# Side-chain swaps in a nanobody against a diguanylate cyclase domain protein

The target was a diguanylate cyclase domain-containing protein from Carnobacterium maltaromaticum, possibly just one domain of it. The binder was a 118-residue nanobody, numbered sequentially along its chain. All structures and outcomes here are unverified predictions from a structural model.

Target sequence: IIRGVRRCPSLVINSGNSGYKEDAQVFMSTSRRFNLPVTMVVIQVKHWNELQRMLSEDQISAVIGRVTSTMKQAIRDNDILYVLERENLTWGLLLFTDQAGARVVTERIKEFFEESISDFSAKNQVQIEIKSGAAEYVQETIKSPYDFVEAAIKELEYDV

Starting nanobody: EVQLVESGGGLVQAGGSLRLSCAASGSTFSYYYKRWYRQAPGKQRELVASINGDGFTFYVDSVKGRFTISRDNAENTLYLQMNSLKPEDTAVYYCWDWNSDAYGADYWGQGTQVTVSS

A model of the two together, with the target as the first chain:
């Protein structure tokens, strides 16, 4: 269970009428029907378990809120943001773009997050960074929304 | 399309103040990062300040405590209040906005000249 995620008001933004699985199926079928690129991006916070030990619940909620808000402000109206139920806290993005476009989005998310979190990091004397992984939809190898997310997770950057 | 128009630049003595404005049209103002950049002669364009849709602000160290970024969502206007100006603040100041409909496409204003004399 991800306590900070459930308590963040900004996390209610994209899941009104459909879960990620329904929307991912639509993106995947749209990609097949119209030959349009679709990419799944996953975002995680580096060293998350260490941060949870160092920071209070309110501080953790603030970090989660700032990651979520940064991502929401960096995507198009037709792109979709989710919080995924995984072993580690994971944000997912469904994008109508190829891998190059996804790289533009992830680089901007990282830049915007660094700006958004800078005062928090300075005040609390902690470095907070995000990492990403991306997988473009490939019909031959990605058969389900779960496979799509797992392909993106396989591409996640390492904590260093 | 988004159009950005800066105003408020000019010549001012060191220690003085200026307020820059950027009128924006065409995009949803409240949900996107807005930024001021500047470019001094012979230098690369650099970020000065940013404000996001939630009102969180960021400033580069050289202007922190002297400059204040703010926004007026009702008027689609971005501001930069510049106090305690120094000759090294001399630059063309640019307003910047993100194109939510196309990745990698940014909007830039034409710029407004700020000159700080010693």

The site lay mainly on two helical stretches of the target, one carrying R66, S69, Q73 and A74, the other R108, E111, F112 and E115. Loop residues R76, D77 and D79 sat alongside. Each round began from the parent, the best design up to that point.

## Round 1: N52→T

When N52→T was introduced in CDR2, the predicted complex was weaker. Threonine touched target Q73 as asparagine had, but the binder's nearby D54 lost its hydrogen bond to Q73. The branched side chain may have disturbed the loop's fit.

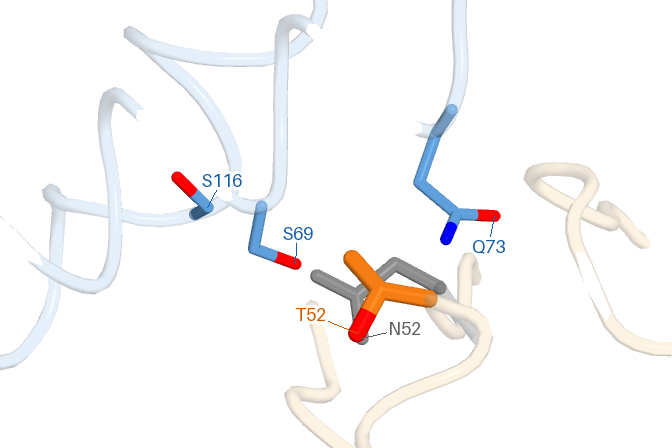
N52→T beside target S69, Q73 and S116, with the old side chain gray, the new one orange and target residues blue. Here and below, any dashes link polar atoms that lie close in one sampled model; some don't hold up in repeat predictions, and the text doesn't count them.

## Round 2: R35→S/D54→S

In the R35→S/D54→S variant, the modelled interaction was greatly weakened, and the nanobody could not be placed reliably. In the parent, CDR1's R35 formed salt bridges with target E111 and E115 and lay against F112, while D54 hydrogen-bonded to target S69 and Q73. Serine is short and uncharged, so either swap could have cost an anchor.

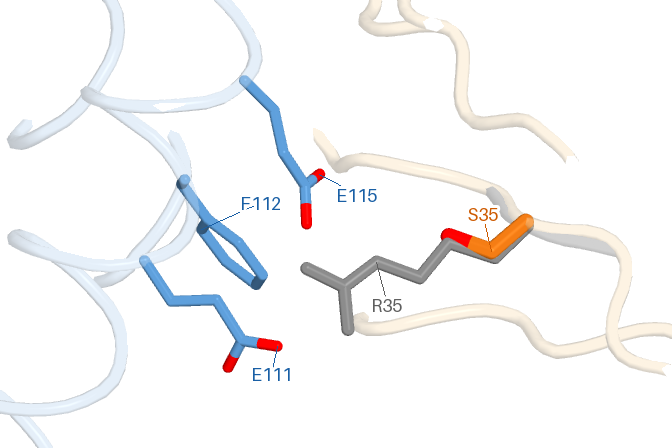
R35→S laid onto the parent's pose, with target E111, F112 and E115.

## Round 3: G104→A/D106→E

The CDR3 pair G104→A/D106→E was a large predicted regression, with no dependable binding geometry. Binder G104 had only grazed target V104 and R108, and D106 had formed a salt bridge with R108. Alanine restricts the backbone and glutamate moves the charge outward, but their effects could not be separated.

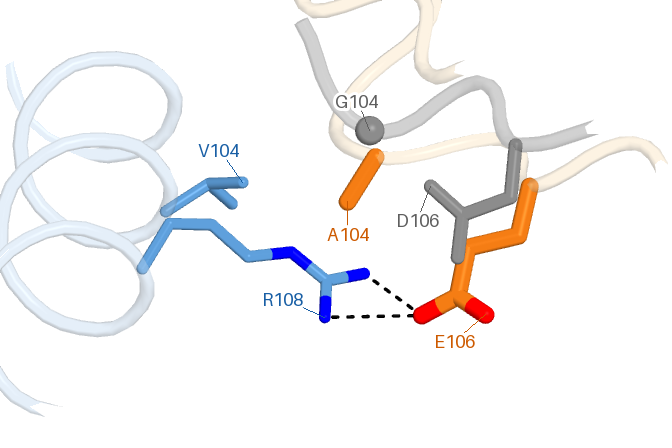
G104→A and D106→E with target V104 and R108.

## Round 4: S50→Y/D54→N

Under S50→Y/D54→N, predicted binding was far worse and the pose uncertain. The small S50 in CDR2 had hydrogen-bonded to target E115, and a tyrosine ring may not have fitted there. Asparagine kept the size of D54 but dropped its charge, perhaps weakening the bonds to target S69 and Q73.

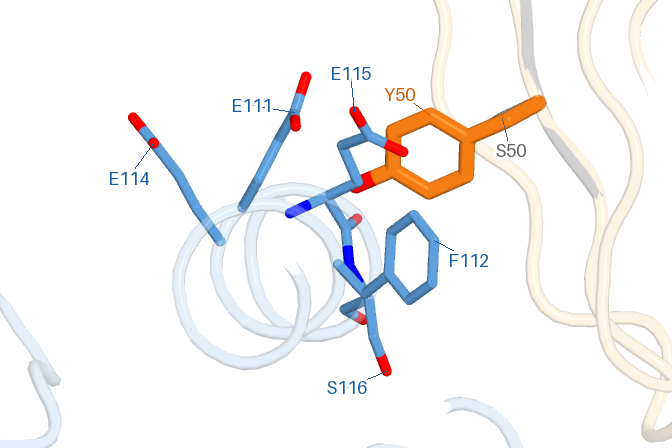
S50→Y laid onto the parent's pose, with target E111, F112, E114, E115 and S116.

## Round 5: R35→Y/Y103→V

For R35→Y/Y103→V, the computed call was strongly unfavorable, and no convincing complex emerged. Tyrosine could not replace R35's salt bridges to target E111 and E115. In CDR3, Y103 had rested against target R76, T97, G101 and V105 and hydrogen-bonded to D79, a span probably beyond valine. Either loss might explain the result.

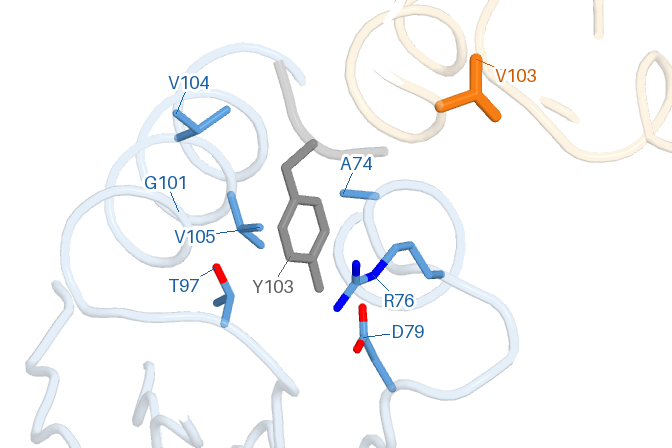
Y103→V laid onto the parent's pose, with target A74, R76, D79, T97, G101, V104 and V105.

## Round 6: Y103→F

The complex bearing Y103→F was likely looser than the parent's. The ring still met target R76 and V105, but the hydrogen bond to D79 disappeared, along with the contacts to T97 and G101. Since only a hydroxyl had been removed, that group probably both bonded to the target and helped seat the ring.

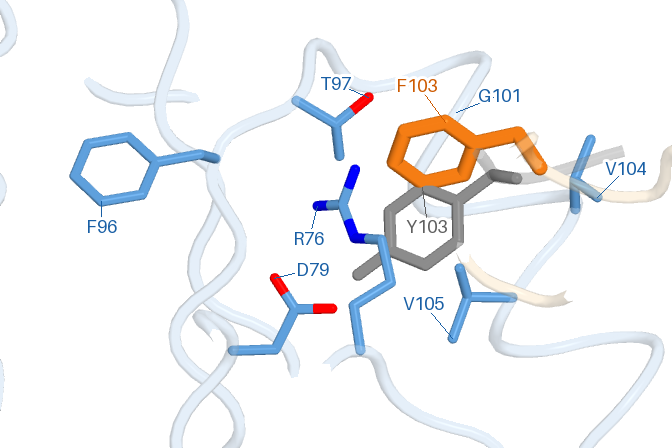
Y103→F with target R76, D79, F96, T97, G101, V104 and V105.

## Round 7: Y33→F/F56→D

With Y33→F/F56→D, the predicted complex was much weaker and had no well-defined arrangement. CDR1's Y33 had lain against target Q73 and F112 and hydrogen-bonded to the F112 backbone, while CDR2's F56 had leaned on target R66. Phenylalanine kept a ring at 33, whereas aspartate removed one at 56. Any attraction to R66 was apparently not enough to rescue the pair.

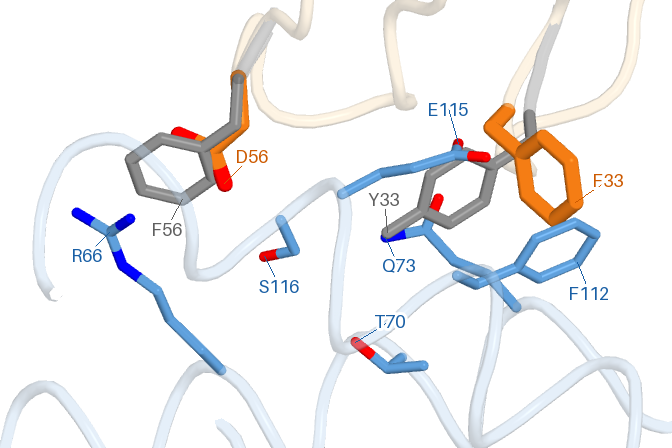
Y33→F and F56→D laid onto the parent's pose, with target R66, T70, Q73, F112, E115 and S116.

## Round 8: F29→E/Y32→I

In the CDR1 variant F29→E/Y32→I, the modelled interaction was strengthened. Position 29 made no consistent target contact before or after. Y32 had only brushed target Q73, but isoleucine settled against it, and binder S100 gained contact with target A74. The compact side chain may have allowed a closer fit, though an indirect effect of E29 could not be excluded. This variant became the parent.

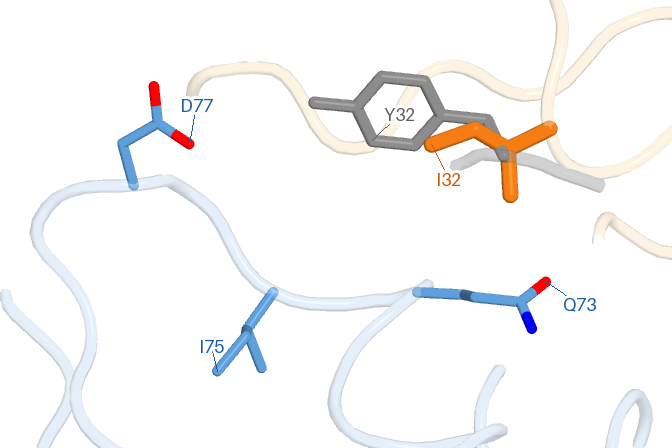
Y32→I with target Q73, I75 and D77.

## Round 9: S50→N/F56→E

S50→N/F56→E was a steep predicted step back from the new parent, leaving the binder's placement unresolved. S50 had bonded to target E115, and F56 had covered target R66 and S116. Asparagine may have crowded the first position, and glutamate lacked the flat ring at the second. Again, an acid near R66 did not save the variant.

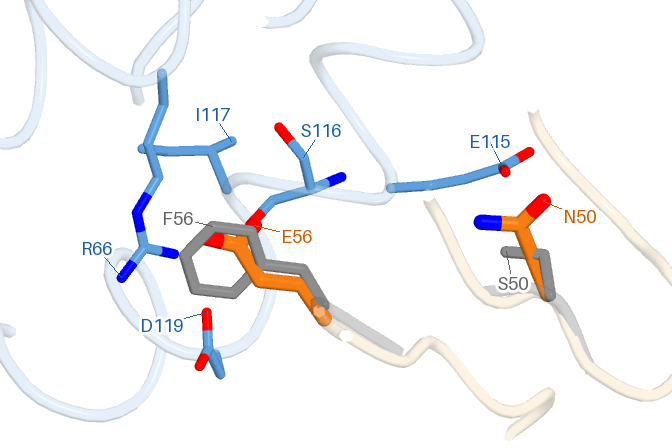
S50→N and F56→E laid onto the parent's pose, with target R66, E115, S116, I117 and D119.

## Round 10: F56→Y/D101→Q

Under F56→Y/D101→Q, predicted binding was better. Tyrosine kept a ring against target R66, although the S116 contact lapsed. In CDR3, D101 had scarcely reached target R76, whereas glutamine lay along it and hydrogen-bonded to the backbone of target D77. Its extra length and its amide donor plausibly suited this loop, but neither swap was tested alone. Both were carried forward.

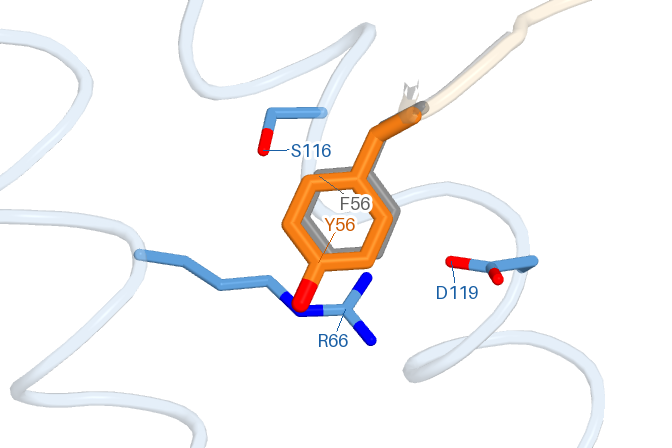
F56→Y with target R66, S116 and D119.

## Round 11: S100→D

The computed verdict on S100→D was strongly unfavorable, with no trustworthy pose. Serine had sat against target A74, at the end of a helix. Aspartate probably put a larger, charged group where the methyl side chain and nearby backbone carbonyls offered it no partner.

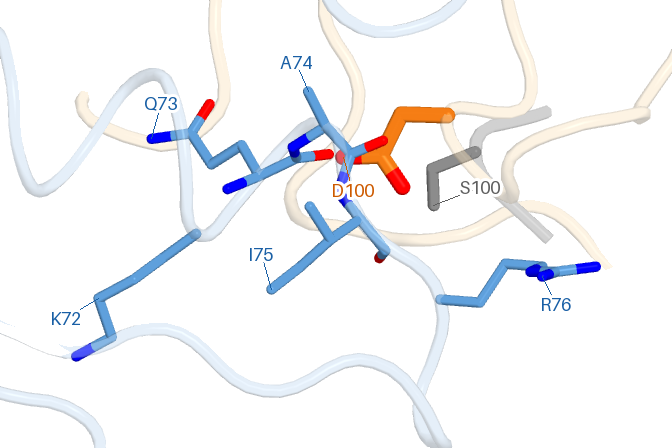
S100→D laid onto the parent's pose, with target K72, Q73, A74, I75 and R76.

## Round 12: W98→Q

The complex with W98→Q in CDR3 was likely looser than the parent's. Tryptophan had spanned target A74, R108 and F112. Glutamine kept F112 and added a hydrogen bond to the target's Q73 backbone, but gave up the rest. Binder S100 and Q101 also lost their packing against A74 and R76, suggesting that the broad ring supported the loop. Binder R35 no longer sat close to the like-charged target R108, but that relief evidently did not compensate.

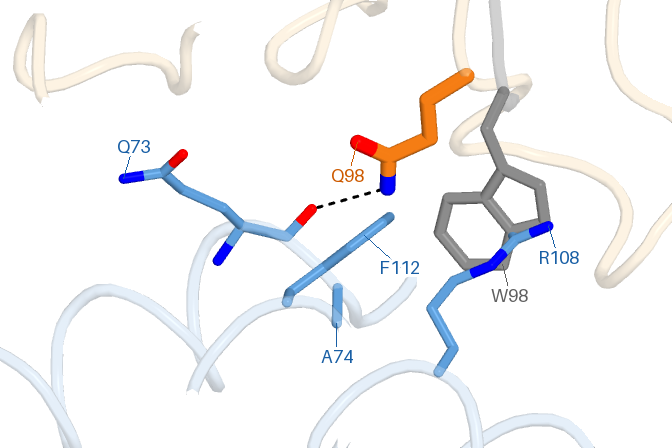
W98→Q with target Q73, A74, R108 and F112.

## Round 13: N52→T

When N52→T was introduced into the current parent, the predicted complex was again weaker. Asparagine had lightly touched target Q73 and S116, and threonine pressed against S116. Binder Y56 also gained S116, and S100 gained a hydrogen bond to the backbone of target I75. These added contacts did not explain the decline.

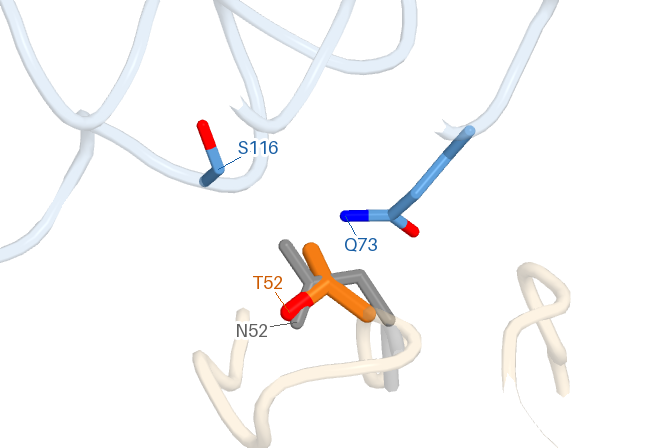
N52→T with target Q73 and S116.

## Round 14: Y33→L/Y56→L

In the Y33→L/Y56→L variant, the modelled interaction was greatly weakened. The leucines still met the tyrosines' partners, target F112 for position 33 and R66 for position 56, while binder S100 lost target A74. Flat rings may fit these surfaces better than branched aliphatic chains, though the loss could not be assigned to either swap.

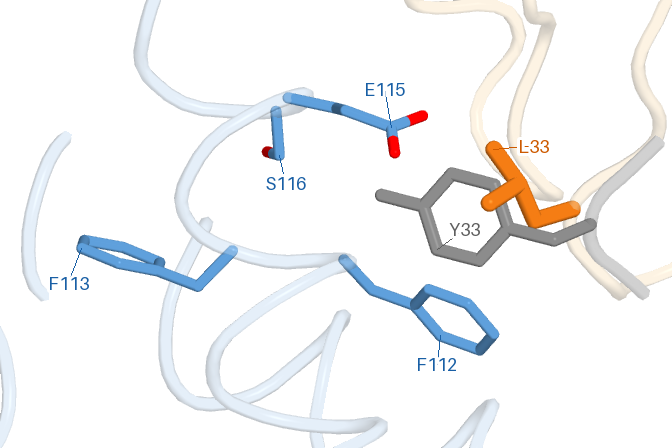
Y33→L with target F112, F113, E115 and S116.

## Round 15: Y33→L/R35→H

Y33→L/R35→H was a major predicted regression, and the binding mode became uncertain. Y33 had rested on target F112, and R35 had bridged target E111 and E115 despite the nearby R108. Histidine is shorter and mostly neutral, so it was unlikely to keep those salt bridges. Leucine at 33 may have added to the loss.

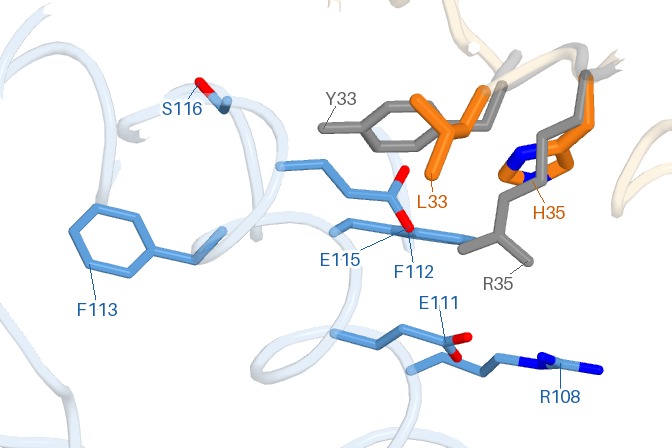
Y33→L and R35→H laid onto the parent's pose, with target R108, E111, F112, F113, E115 and S116.

## Round 16: F58→L/S100→D

Under F58→L/S100→D, predicted binding was far worse, with no reliable docking. CDR2's F58 had lain across target E115 and S118, and S100 against target A74. Because S100→D alone had already caused a comparable loss, this round said little about leucine at 58.

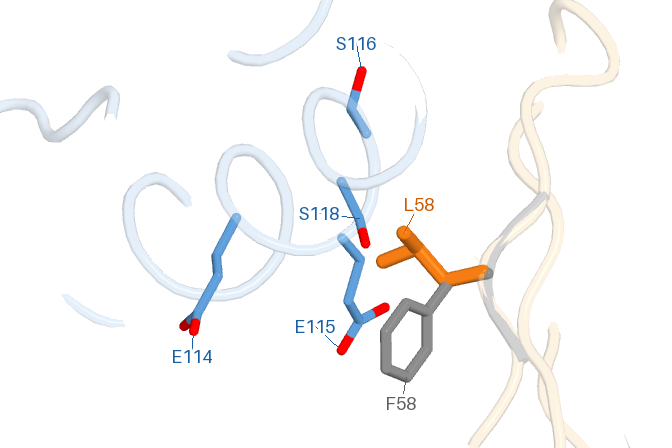
F58→L laid onto the parent's pose, with target E114, E115, S116 and S118.

## Round 17: Y33→F

For Y33→F alone, the computed call was favorable. In the parent, tyrosine contacted target F112 without the backbone hydrogen bond seen at the start. Phenylalanine kept F112 and also reached Q73 and A74, while binder Y56 regained target S116. Shedding the hydroxyl probably let the ring settle between the helices. This pointed to F56→D as the likelier problem in round 7, although the parent had since changed. The swap was kept.

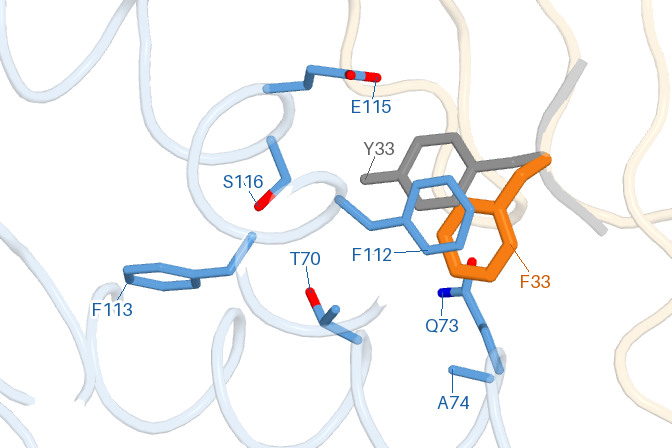
Y33→F with target T70, Q73, A74, F112, F113, E115 and S116.

## The resulting design

The best design overall carried F29→E/Y32→I/Y33→F/F56→Y/D101→Q. It was predicted to bind far better than the starting nanobody, with a confidently modelled interface.

Final nanobody: EVQLVESGGGLVQAGGSLRLSCAASGSTESYIFKRWYRQAPGKQRELVASINGDGYTFYVDSVKGRFTISRDNAENTLYLQMNSLKPEDTAVYYCWDWNSQAYGADYWGQGTQVTVSS

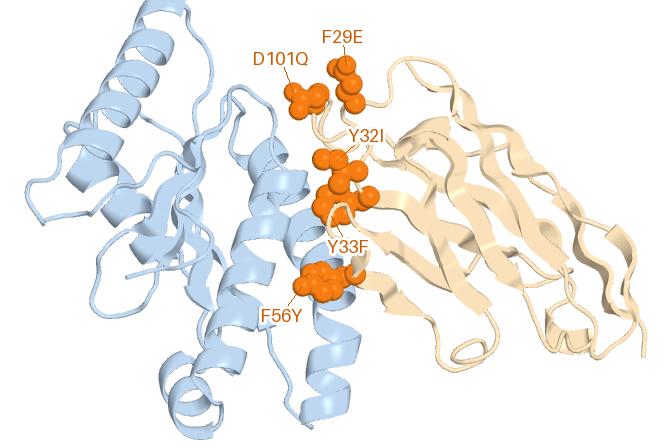
The whole final complex, with the target pale blue, the binder pale orange and side chains that differ from the start as orange spheres.

## What this target wants from a binder

The predictions favored an aromatic center around target F112 and A74. Binder F33 and W98 reached both, with W96 also against F112. Phenylalanine beat tyrosine at 33, whereas binder Y103 did better with its hydroxyl, which could bond to target D79. A ring at binder 56 appeared to suit target R66, since every variant with an acid or leucine there fared much worse, though always alongside another swap.

Around this center, the favored designs kept binder R35 against target E111 and E115, S50 against E115, D54 against S69 and Q73, and D106 against R108. These were only changed in pairs, so their individual importance remained an inference. Binder I32 by target Q73 and Q101 by target R76 and D77 each arrived in a favorable pair.

The clearest swaps to avoid, each predicted to weaken binding on its own, were aspartate for the small, neutral S100, glutamine for W98, threonine for N52 and phenylalanine for Y103.